The target is an HNH endonuclease from Bacillaceae: MKNRYEVIGETTVIFIKRRNGDVFNTFIDTADLEKVKAFPGSWYVNHHKKSGAYYVMANMETEGGKKTLVGLHRFIMNPPDDKVVDHYDRNTLNNKRKNLRIVTAAQNNQNTSLQKNNKTGARGVYWCTHRNKYRAYVKHKGKYHYFGYYLTVEDAAVAAENGRKKLLPYAN

The starting binder was a nanobody, numbered here sequentially along its chain: QVQLVESGGGLVQAGGSLRLSCAASGFTFRIQLVAWYRQAPGKEREWVAAILIEAGATKYADSVKGRFTISRDNAKNTVYLQMNSLKPEDTAVYYCYVANSRGYWGQGTQVTVSA

Structure prediction before any mutation:
């Protein structure tokens, strides 16, 4: 693996630079870093037009010069051939094992876009697919108030907490 | 119990050949990737070659392209590294790395290339 990365405790950030200068961040468990580093090549993002999501992929050439595509989520989870790997919070750049599940093709094909559950585990934070970022919000008196977009759940959670302090009658 | 058995190391003259083997047993999940690494004294461990087991896709470090060939025998759960046109700079301990859902290292086999 030739990508730059940064170890932050139990989470490792892998930086993916596109030719146009755009930088995407993907997250893995630090316990998986050695396995991911052993892969012969660099990881890139592939845009899935229908969902608008970016998937982390790599190429590997065969003896005949043909390329084999490897998804980072599939490489980490090593599923049976007839199973798919799904992203629980719908952030396809979050490749930590707690966000990955092995499911059938039928389970994967169900329309998950109809409900945006708070699957991030953080109060006032959801994944915004078209921005490829977490969004902070506060629901107060039946209205939604938004406090920006963030690369990490933790940063978005801090923003949501600060937003609650501004809108609550007992701020302090 | 997971076991990796490396073999085929030894002493060889420059220009000679060796074939390393990595035999894997005790895995409950399919093996995805086998890589060879090497470590010379006082140097960091470096990646040499890898194979994706199911697809047969291979890749090599620039320093060994055209001289080394990685191959597999899936019936034996064994990966080979054929090393031809050996140079003194190829002297190192060679390690097999095997990935399924986890990563596993062999104990290493010494390769020594005399001038």
């Amino acid at each position: 693996m030739k990508n730059r990365y940064e170890v932050i405790g139990e989470t490792t950030v892998i930086f993916i630079k596109r030719r146009n200068g755009d930088v995407f961040n993907t997250f893995i468990d630090t316990a998986d870093l050695e396995k991911v580093k052993a892969f012969p090549g660099s990881w890139y993002v592939n845009h899935h037009k229908k969902s608008g999501a970016y998937y982390v992929m790599a190429n590997m050439e065969t003896e005949g010069g043909k390329k084999t595509l490897v998804g980072l989520h599939r490489f980490i989870m090593n599923p049976p051939d007839d199973k798919v790997v799904d992203h629980y919070d719908r952030n396809t750049l979050n490749n930590k094992r707690k966000n990955l599940r092995i499911v059938t093709a039928a389970q994967n094909n169900q329309n998950t876009s109809l409900q945006k559950n708070n699957k991030t585990g953080a109060r006032g934070v959801y994944w915004c697919t078209h921005r490829n970022k977490y969004r902070a919000y506060v629901k107060h008196k039946g209205k939604y108030h938004y406090f920006g977009y963030y690369l990490t759940v933790e940063d978005a959670a801090v923003a949501a907490e600060n937003g609650r302090k501004k809108l609550l009658p007992y701020a302090n | 119990q997971v076991q990796l058995v490396e073999s085929g190391g030894g002493l060889v003259q420059a220009g000679g050949s060796l074939r390393l083997s990595c035999a894997a047993s005790g895995f409950t999940f399919r093996i995805q990737l086998v890589a060879w690494y090497r470590q010379a004294p006082g140097k960091e461990r470096e990646w040499v070659a890898a194979i994706l087991i199911e697809a047969g896709a291979t890749k090599y470090a620039d320093s060994v392209k055209g001289r080394f060939t990685i191959s597999r025998d899936n019936a034996k759960n064994t990966v080979y590294l054929q090393m031809n046109s050996l140079k003194p700079e190829d002297t190192a301990v060679y390690y097999c790395y095997v990935a399924n859902s986890r990563g596993y290292w062999g104990q290493g086999t010494q390769v020594t290339v005399s001038a």

All structures and effects on binding below are a model's predictions, not measurements.

## Trial 1

Given Leu33Ile + Ala50Met, the variant was expected to bind more weakly than the reference, the best design so far and here the starting nanobody. Leu33 in CDR1 had packed against the target's Phe39 and Phe75, and Ala50 in CDR2 against its Pro40. The variant could not be placed reliably; either altered shape may have fitted this nonpolar patch poorly.

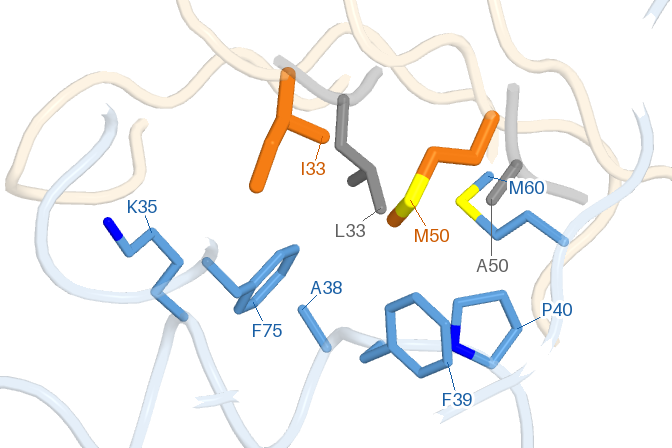
Leu33Ile + Ala50Met near the target's Phe39, Pro40 and Phe75, with old side chains gray, new ones orange and target residues blue. Throughout, dashed lines are the polar contacts of just the one model drawn; the text goes by what most predictions agree on, which may be fewer bonds.

## Trial 2

With Arg30Pro + Leu33Phe, the predicted grip loosened. Arg30 in CDR1 had hydrogen-bonded to the target's Asn78 and Pro79 and formed a salt bridge with its Asp81. Proline lacks both arginine's charge and a backbone NH, but the binding mode was uncertain and neither mutation was isolated.

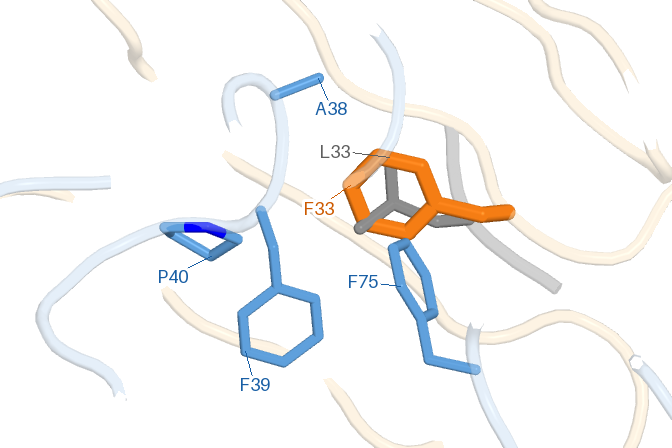
Leu33Phe beside the target's Ala38, Phe39, Pro40 and Phe75.

## Trial 3

The model estimated that Phe29Ser + Ser101Thr greatly boosted binding, and this variant became the reference. Position 29 in CDR1 still only grazed the target's Asn78, and position 101 in CDR3 kept its backbone hydrogen bond to the target's Arg97. The binder's Leu52 gained packing on the target's Pro40, too little to explain so large an effect.

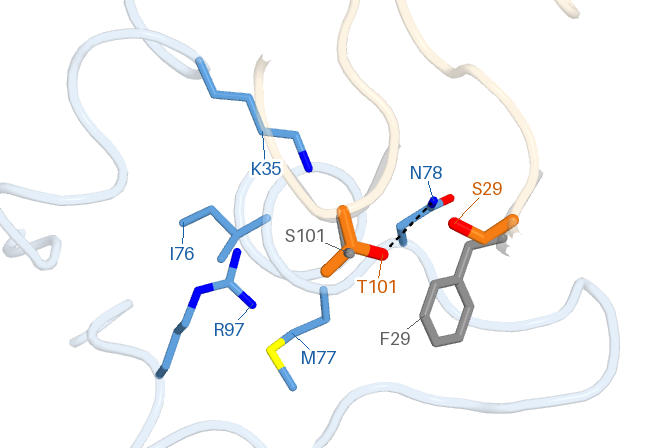
Phe29Ser + Ser101Thr near the target's Lys35, Asn78 and Arg97.

## Trial 4

Given Gly56His + Tyr97Asn, binding was expected to fall far short of the reference. The framework-adjacent Tyr97 of CDR3 had lain against the target's helical Glu34, Lys35 and Ala38, hydrogen-bonding to the Lys35 backbone. The shorter asparagine made no lasting contact, while His56 in CDR2 merely brushed the target. The binder shifted and its Arg30 lost the salt bridge. Losing the ring plausibly contributed.

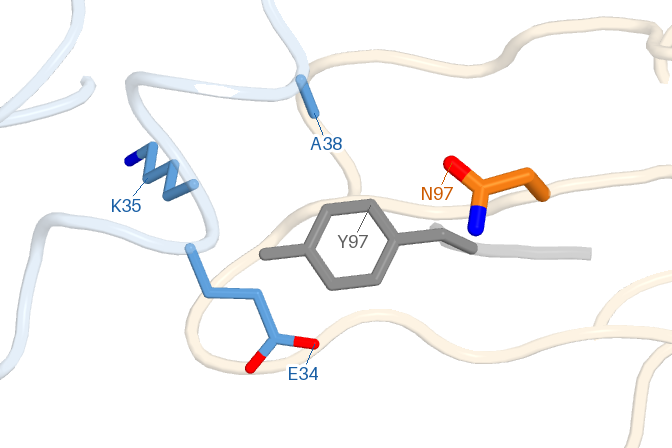
Tyr97Asn beside the target's Glu34, Lys35 and Ala38.

## Trial 5

The modelled grip of the Ala55Ser variant loosened. Ala55 in CDR2 had skimmed the target's Thr62 and Glu63, whereas serine found no steady partner. Contacts elsewhere were both gained and lost, leaving the cause unclear.

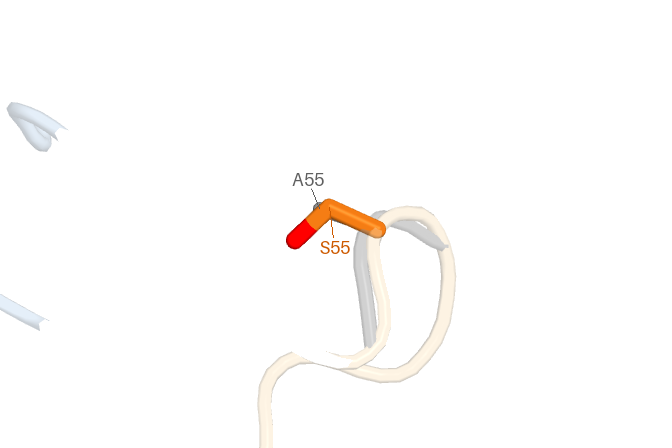
Ala55Ser, with the old binder laid onto the new pose and no target residue close enough to draw.

## Trial 6

The model estimated that Arg30Leu + Leu33Arg sharply diminished binding. No dependable pose emerged, but both changes seemed chemically unsuitable: one removed a side chain that bonded to the target's polar loop at Asn78, and the other put a charge where leucine had met its nonpolar Ala38 and Phe75.

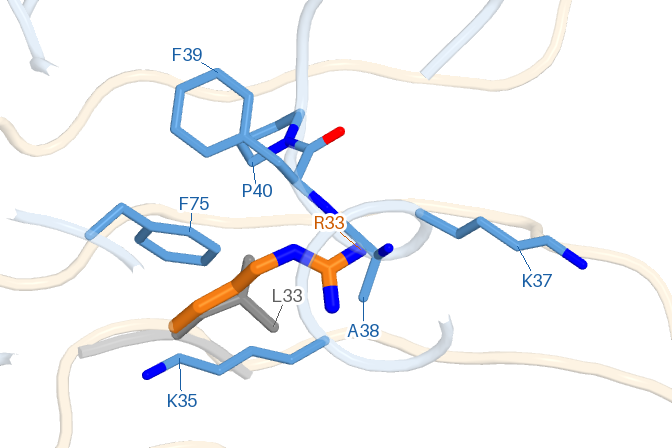
Leu33Arg near the target's Ala38, Phe39 and Phe75, with the variant laid onto the earlier design's pose.

## Trial 7

Given Ala57Phe, the variant was expected to surpass the reference, and it took that place. Ala57 in CDR2 had packed only on Met60, in a target strand. Phenylalanine also reached the target's Pro40 and Glu61, suggesting that its broad ring covered surface a methyl group could not.

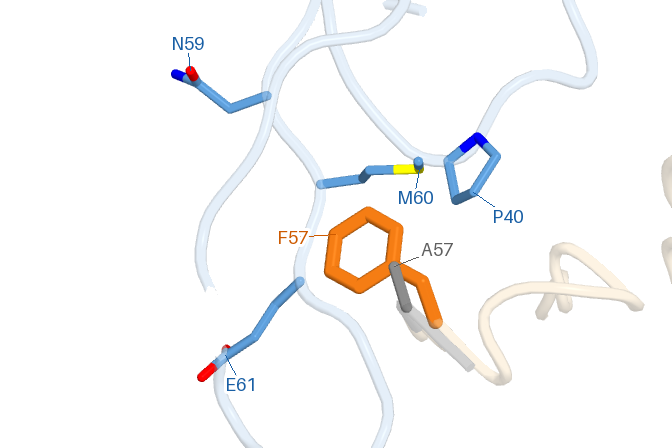
Ala57Phe beside the target's Pro40, Asn59, Met60 and Glu61.

## Trial 8

With Lys59Asn + Tyr97Ile, the predicted grip loosened greatly. Lys59 in CDR2 had rested on the target's Pro40, and the binder's Tyr97 on the helix around Lys35. Both replacements were shorter and perhaps could not reach, though the complex was too uncertain to tell. Both variants lacking this tyrosine had fared badly, each with a second mutation.

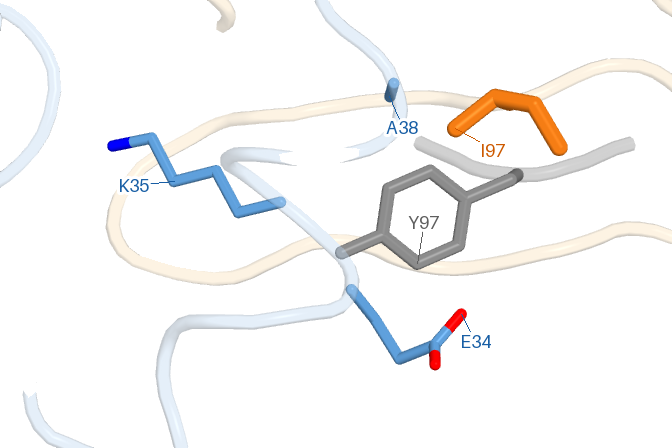
Tyr97Ile beside the target's Glu34, Lys35 and Ala38.

## Trial 9

The model estimated that Leu33Phe boosted binding, and the mutation joined the reference. Leucine had been touching the target's Ala38 and Phe75; phenylalanine added Phe39 and Pro40, probably filling this partly aromatic patch more completely. Nearby hydrogen bonds rearranged, and the binder's Arg30 gave up its salt bridge. The setback in trial 2 may therefore have come from Arg30Pro, although the background also differed.

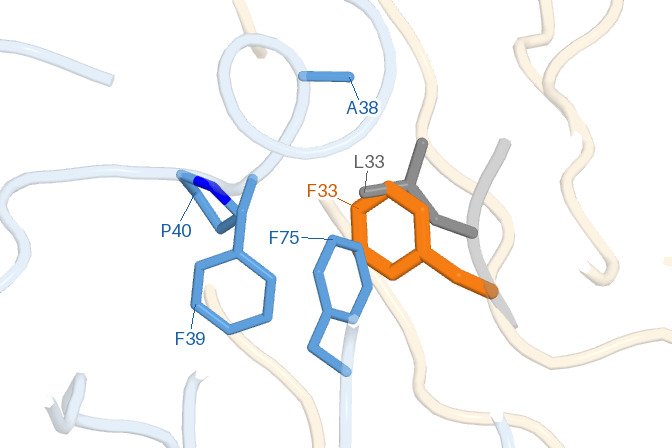
Leu33Phe against the target's Ala38, Phe39, Pro40 and Phe75.

## Trial 10

Given Thr58Lys, the variant was expected to trail the reference. Either residue at this CDR2 position made a backbone-to-backbone hydrogen bond with the target's Glu61, and lysine gained no salt bridge. The contacts did not explain the decline, though threonine generally suits an extended backbone well.

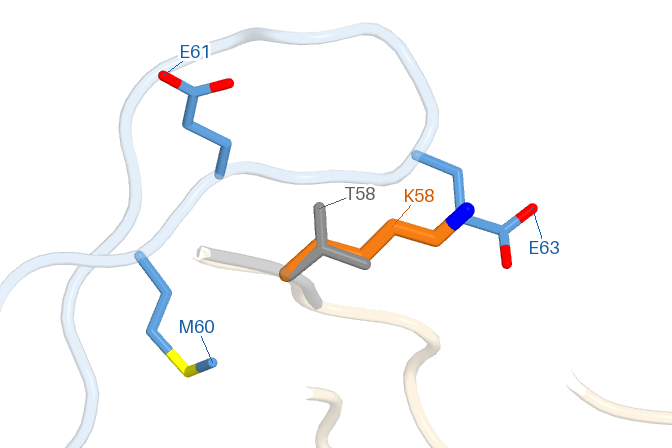
Thr58Lys near the target's Met60, Glu61 and Glu63.

## Trial 11

The computed grip of the Phe57Ala variant loosened markedly. In the reference, the ring now lay across the target's Met60, Glu61, Thr62 and Thr68, which alanine hardly reached. The binder's Leu52 also lost contact with the target's Phe75. This reversal supported the importance of the ring's packing.

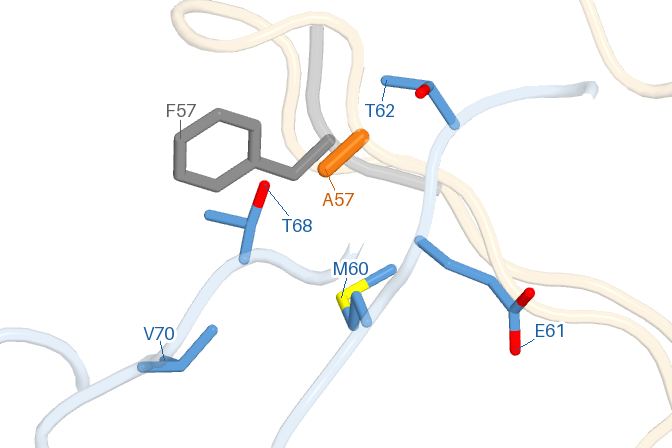
Phe57Ala near the target's Met60, Glu61, Thr62 and Thr68.

## Trial 12

The model estimated that Arg30Gln + Phe57Tyr greatly diminished binding. Glutamine kept none of arginine's hydrogen bonds to the target's Asn78 and Pro79. Tyrosine still packed on the target's Met60, Thr62 and Thr68, but no longer on Glu61. The lost hydrogen bonds were a plausible cause, though the added hydroxyl might also have hurt.

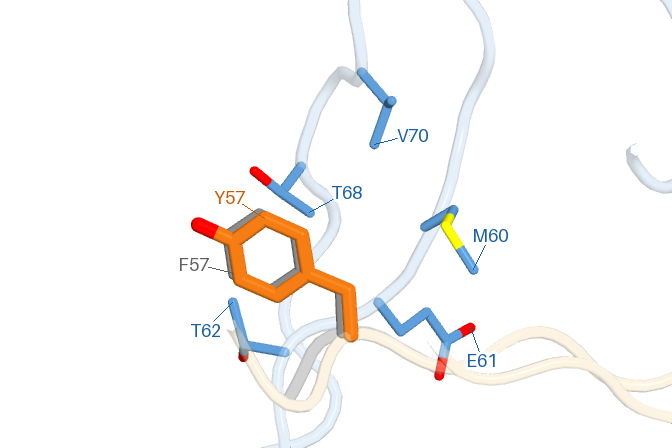
Phe57Tyr beside the target's Met60, Glu61, Thr62 and Thr68.

## Trial 13

Given Phe57Met, binding was expected to fall below that of the reference. Methionine retained the target's Met60 and Thr68 but let go of Glu61 and Thr62. A flexible nonpolar chain apparently replaced only part of a flat ring.

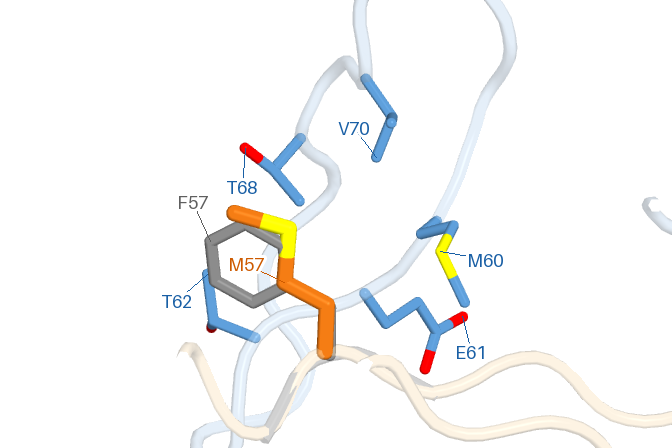
Phe57Met beside the target's Met60, Glu61, Thr62 and Thr68.

## Trial 14

With Gly56Pro, the predicted grip loosened greatly. Glycine had only lightly touched the target's Glu61 and Glu63, and proline made no stable contact. The binder's nearby Glu54 and Lys59 lost hydrogen bonds to the backbone of the target's Asp81 and Pro40, respectively. CDR2 may have needed a backbone shape that glycine allows, which would also fit the result with histidine.

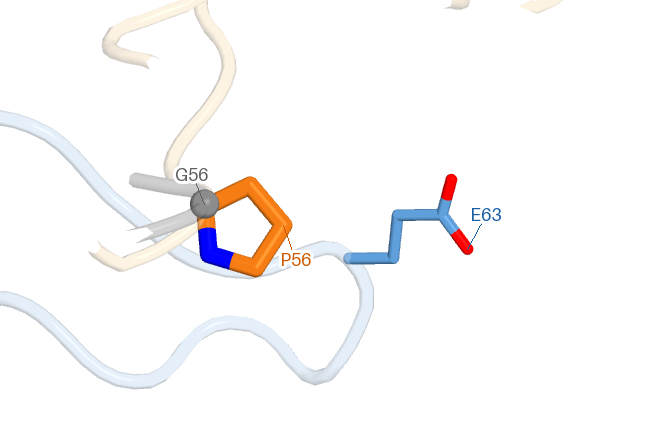
Gly56Pro near the target's Glu63.

## Trial 15

The model estimated that Gln32Glu + Phe33Tyr strongly diminished binding, and it found no trustworthy pose. Gln32 in CDR1 had hydrogen-bonded to the target's Lys35 and the backbone of its Arg74 and Phe75. Glutamate cannot donate to backbone carbonyls, and tyrosine brought a hydroxyl to a nonpolar patch. Either could have been responsible.

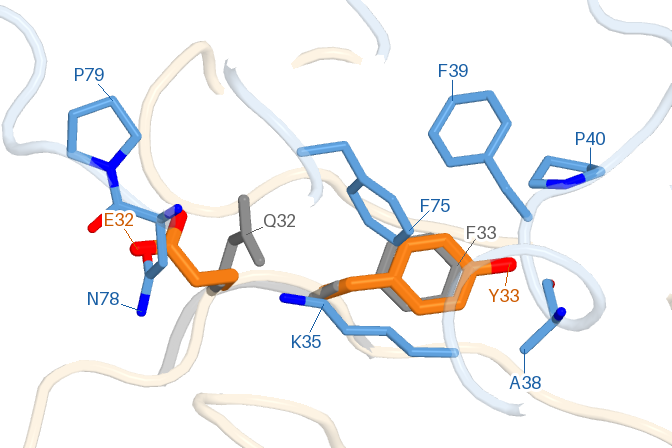
Gln32Glu + Phe33Tyr near the target's Lys35, Phe39 and Phe75, with the variant laid onto the earlier design's pose.

## Trial 16

Given Phe33Ile + Gly103Phe, the variant was expected to fall far behind the reference. It removed the ring from the target's Phe39 and Phe75 and added bulk in CDR3, where glycine had grazed the target's Glu34. As with the earlier Ile33 variant, the pose was unresolved and a second mutation obscured the cause.

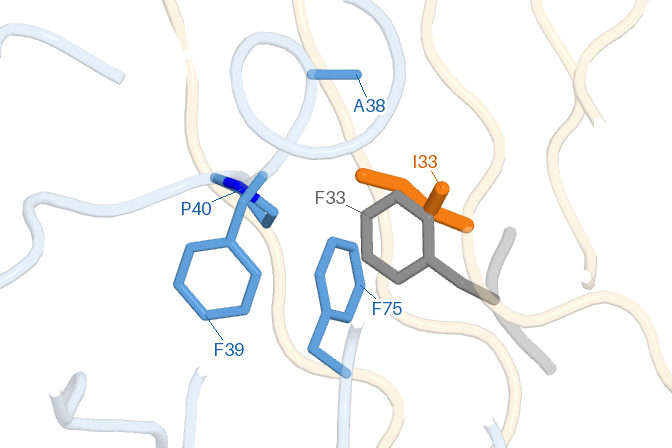
Phe33Ile beside the target's Ala38, Phe39, Pro40 and Phe75.

## Trial 17

The modelled grip of the Phe57Ile variant loosened greatly, and its position on the target became uncertain. Hydrophobicity alone seemed insufficient: a short, branched side chain probably could not span the target's Met60, Glu61, Thr62 and Thr68 as the ring had.

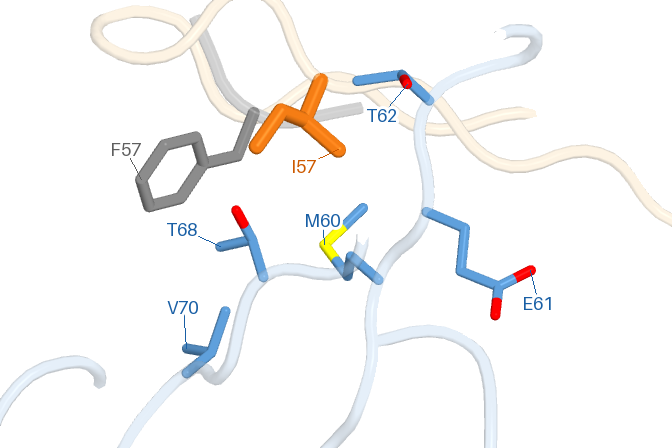
Phe57Ile near the target's Met60, Glu61, Thr62 and Thr68.

## Trial 18

The model estimated that Phe57Ser + Thr101Pro sharply diminished binding. Serine packed only on the target's Met60, and proline, like threonine, made only glancing contacts. The neighbouring binder residue Asn100 lost its backbone hydrogen bond to the target's Lys35. Removing the ring could have sufficed, but proline may have contributed.

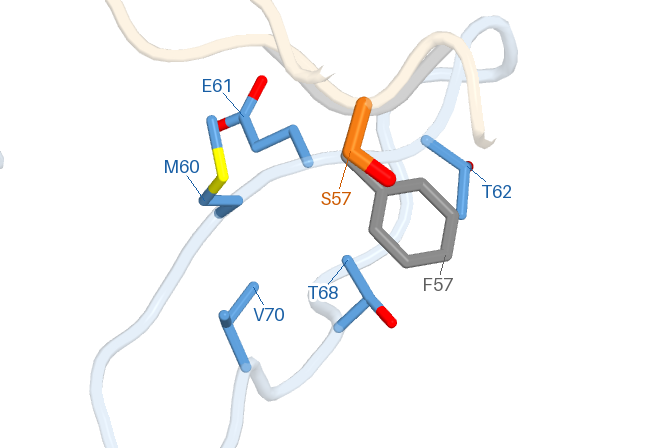
Phe57Ser near the target's Met60, Glu61, Thr62 and Thr68.

## What the predictions favor

The best design came from trial 9 and carried Phe29Ser + Leu33Phe + Ala57Phe + Ser101Thr. It was predicted to bind far better than the start, with a confidently modelled interface.

Final sequence: QVQLVESGGGLVQAGGSLRLSCAASGFTSRIQFVAWYRQAPGKEREWVAAILIEAGFTKYADSVKGRFTISRDNAKNTVYLQMNSLKPEDTAVYYCYVANTRGYWGQGTQVTVSA

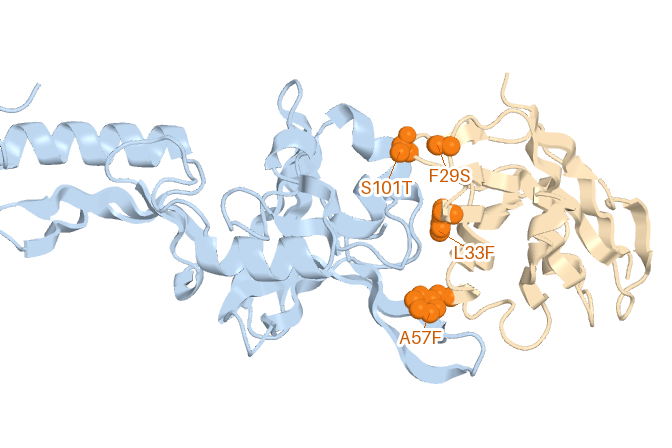
The final complex, with the target pale blue, the binder pale orange and side chains that differ from the start as orange spheres.

The predictions favored phenylalanine at binder position 33, against the target's Ala38, Phe39, Pro40 and Phe75, and at 57, across its Met60, Glu61, Thr62 and Thr68. The binder's Trp47, Ala50 and Leu52 supplied further nonpolar packing. Its Arg30 and Gln32 provided hydrogen-bond donors for the target's Arg74–Pro79 stretch, and its Tyr97 covered the helix at Ala38, although these were only replaced in paired mutations. Ser29 and Thr101 were favored together, for unclear reasons.

The predictions argued against smaller or aliphatic side chains at binder position 57 and, less conclusively, against isoleucine, a charge or a hydroxyl at 33. They also favored keeping the binder's Ala55, Gly56 and Thr58 around Phe57, and especially avoiding proline at 56.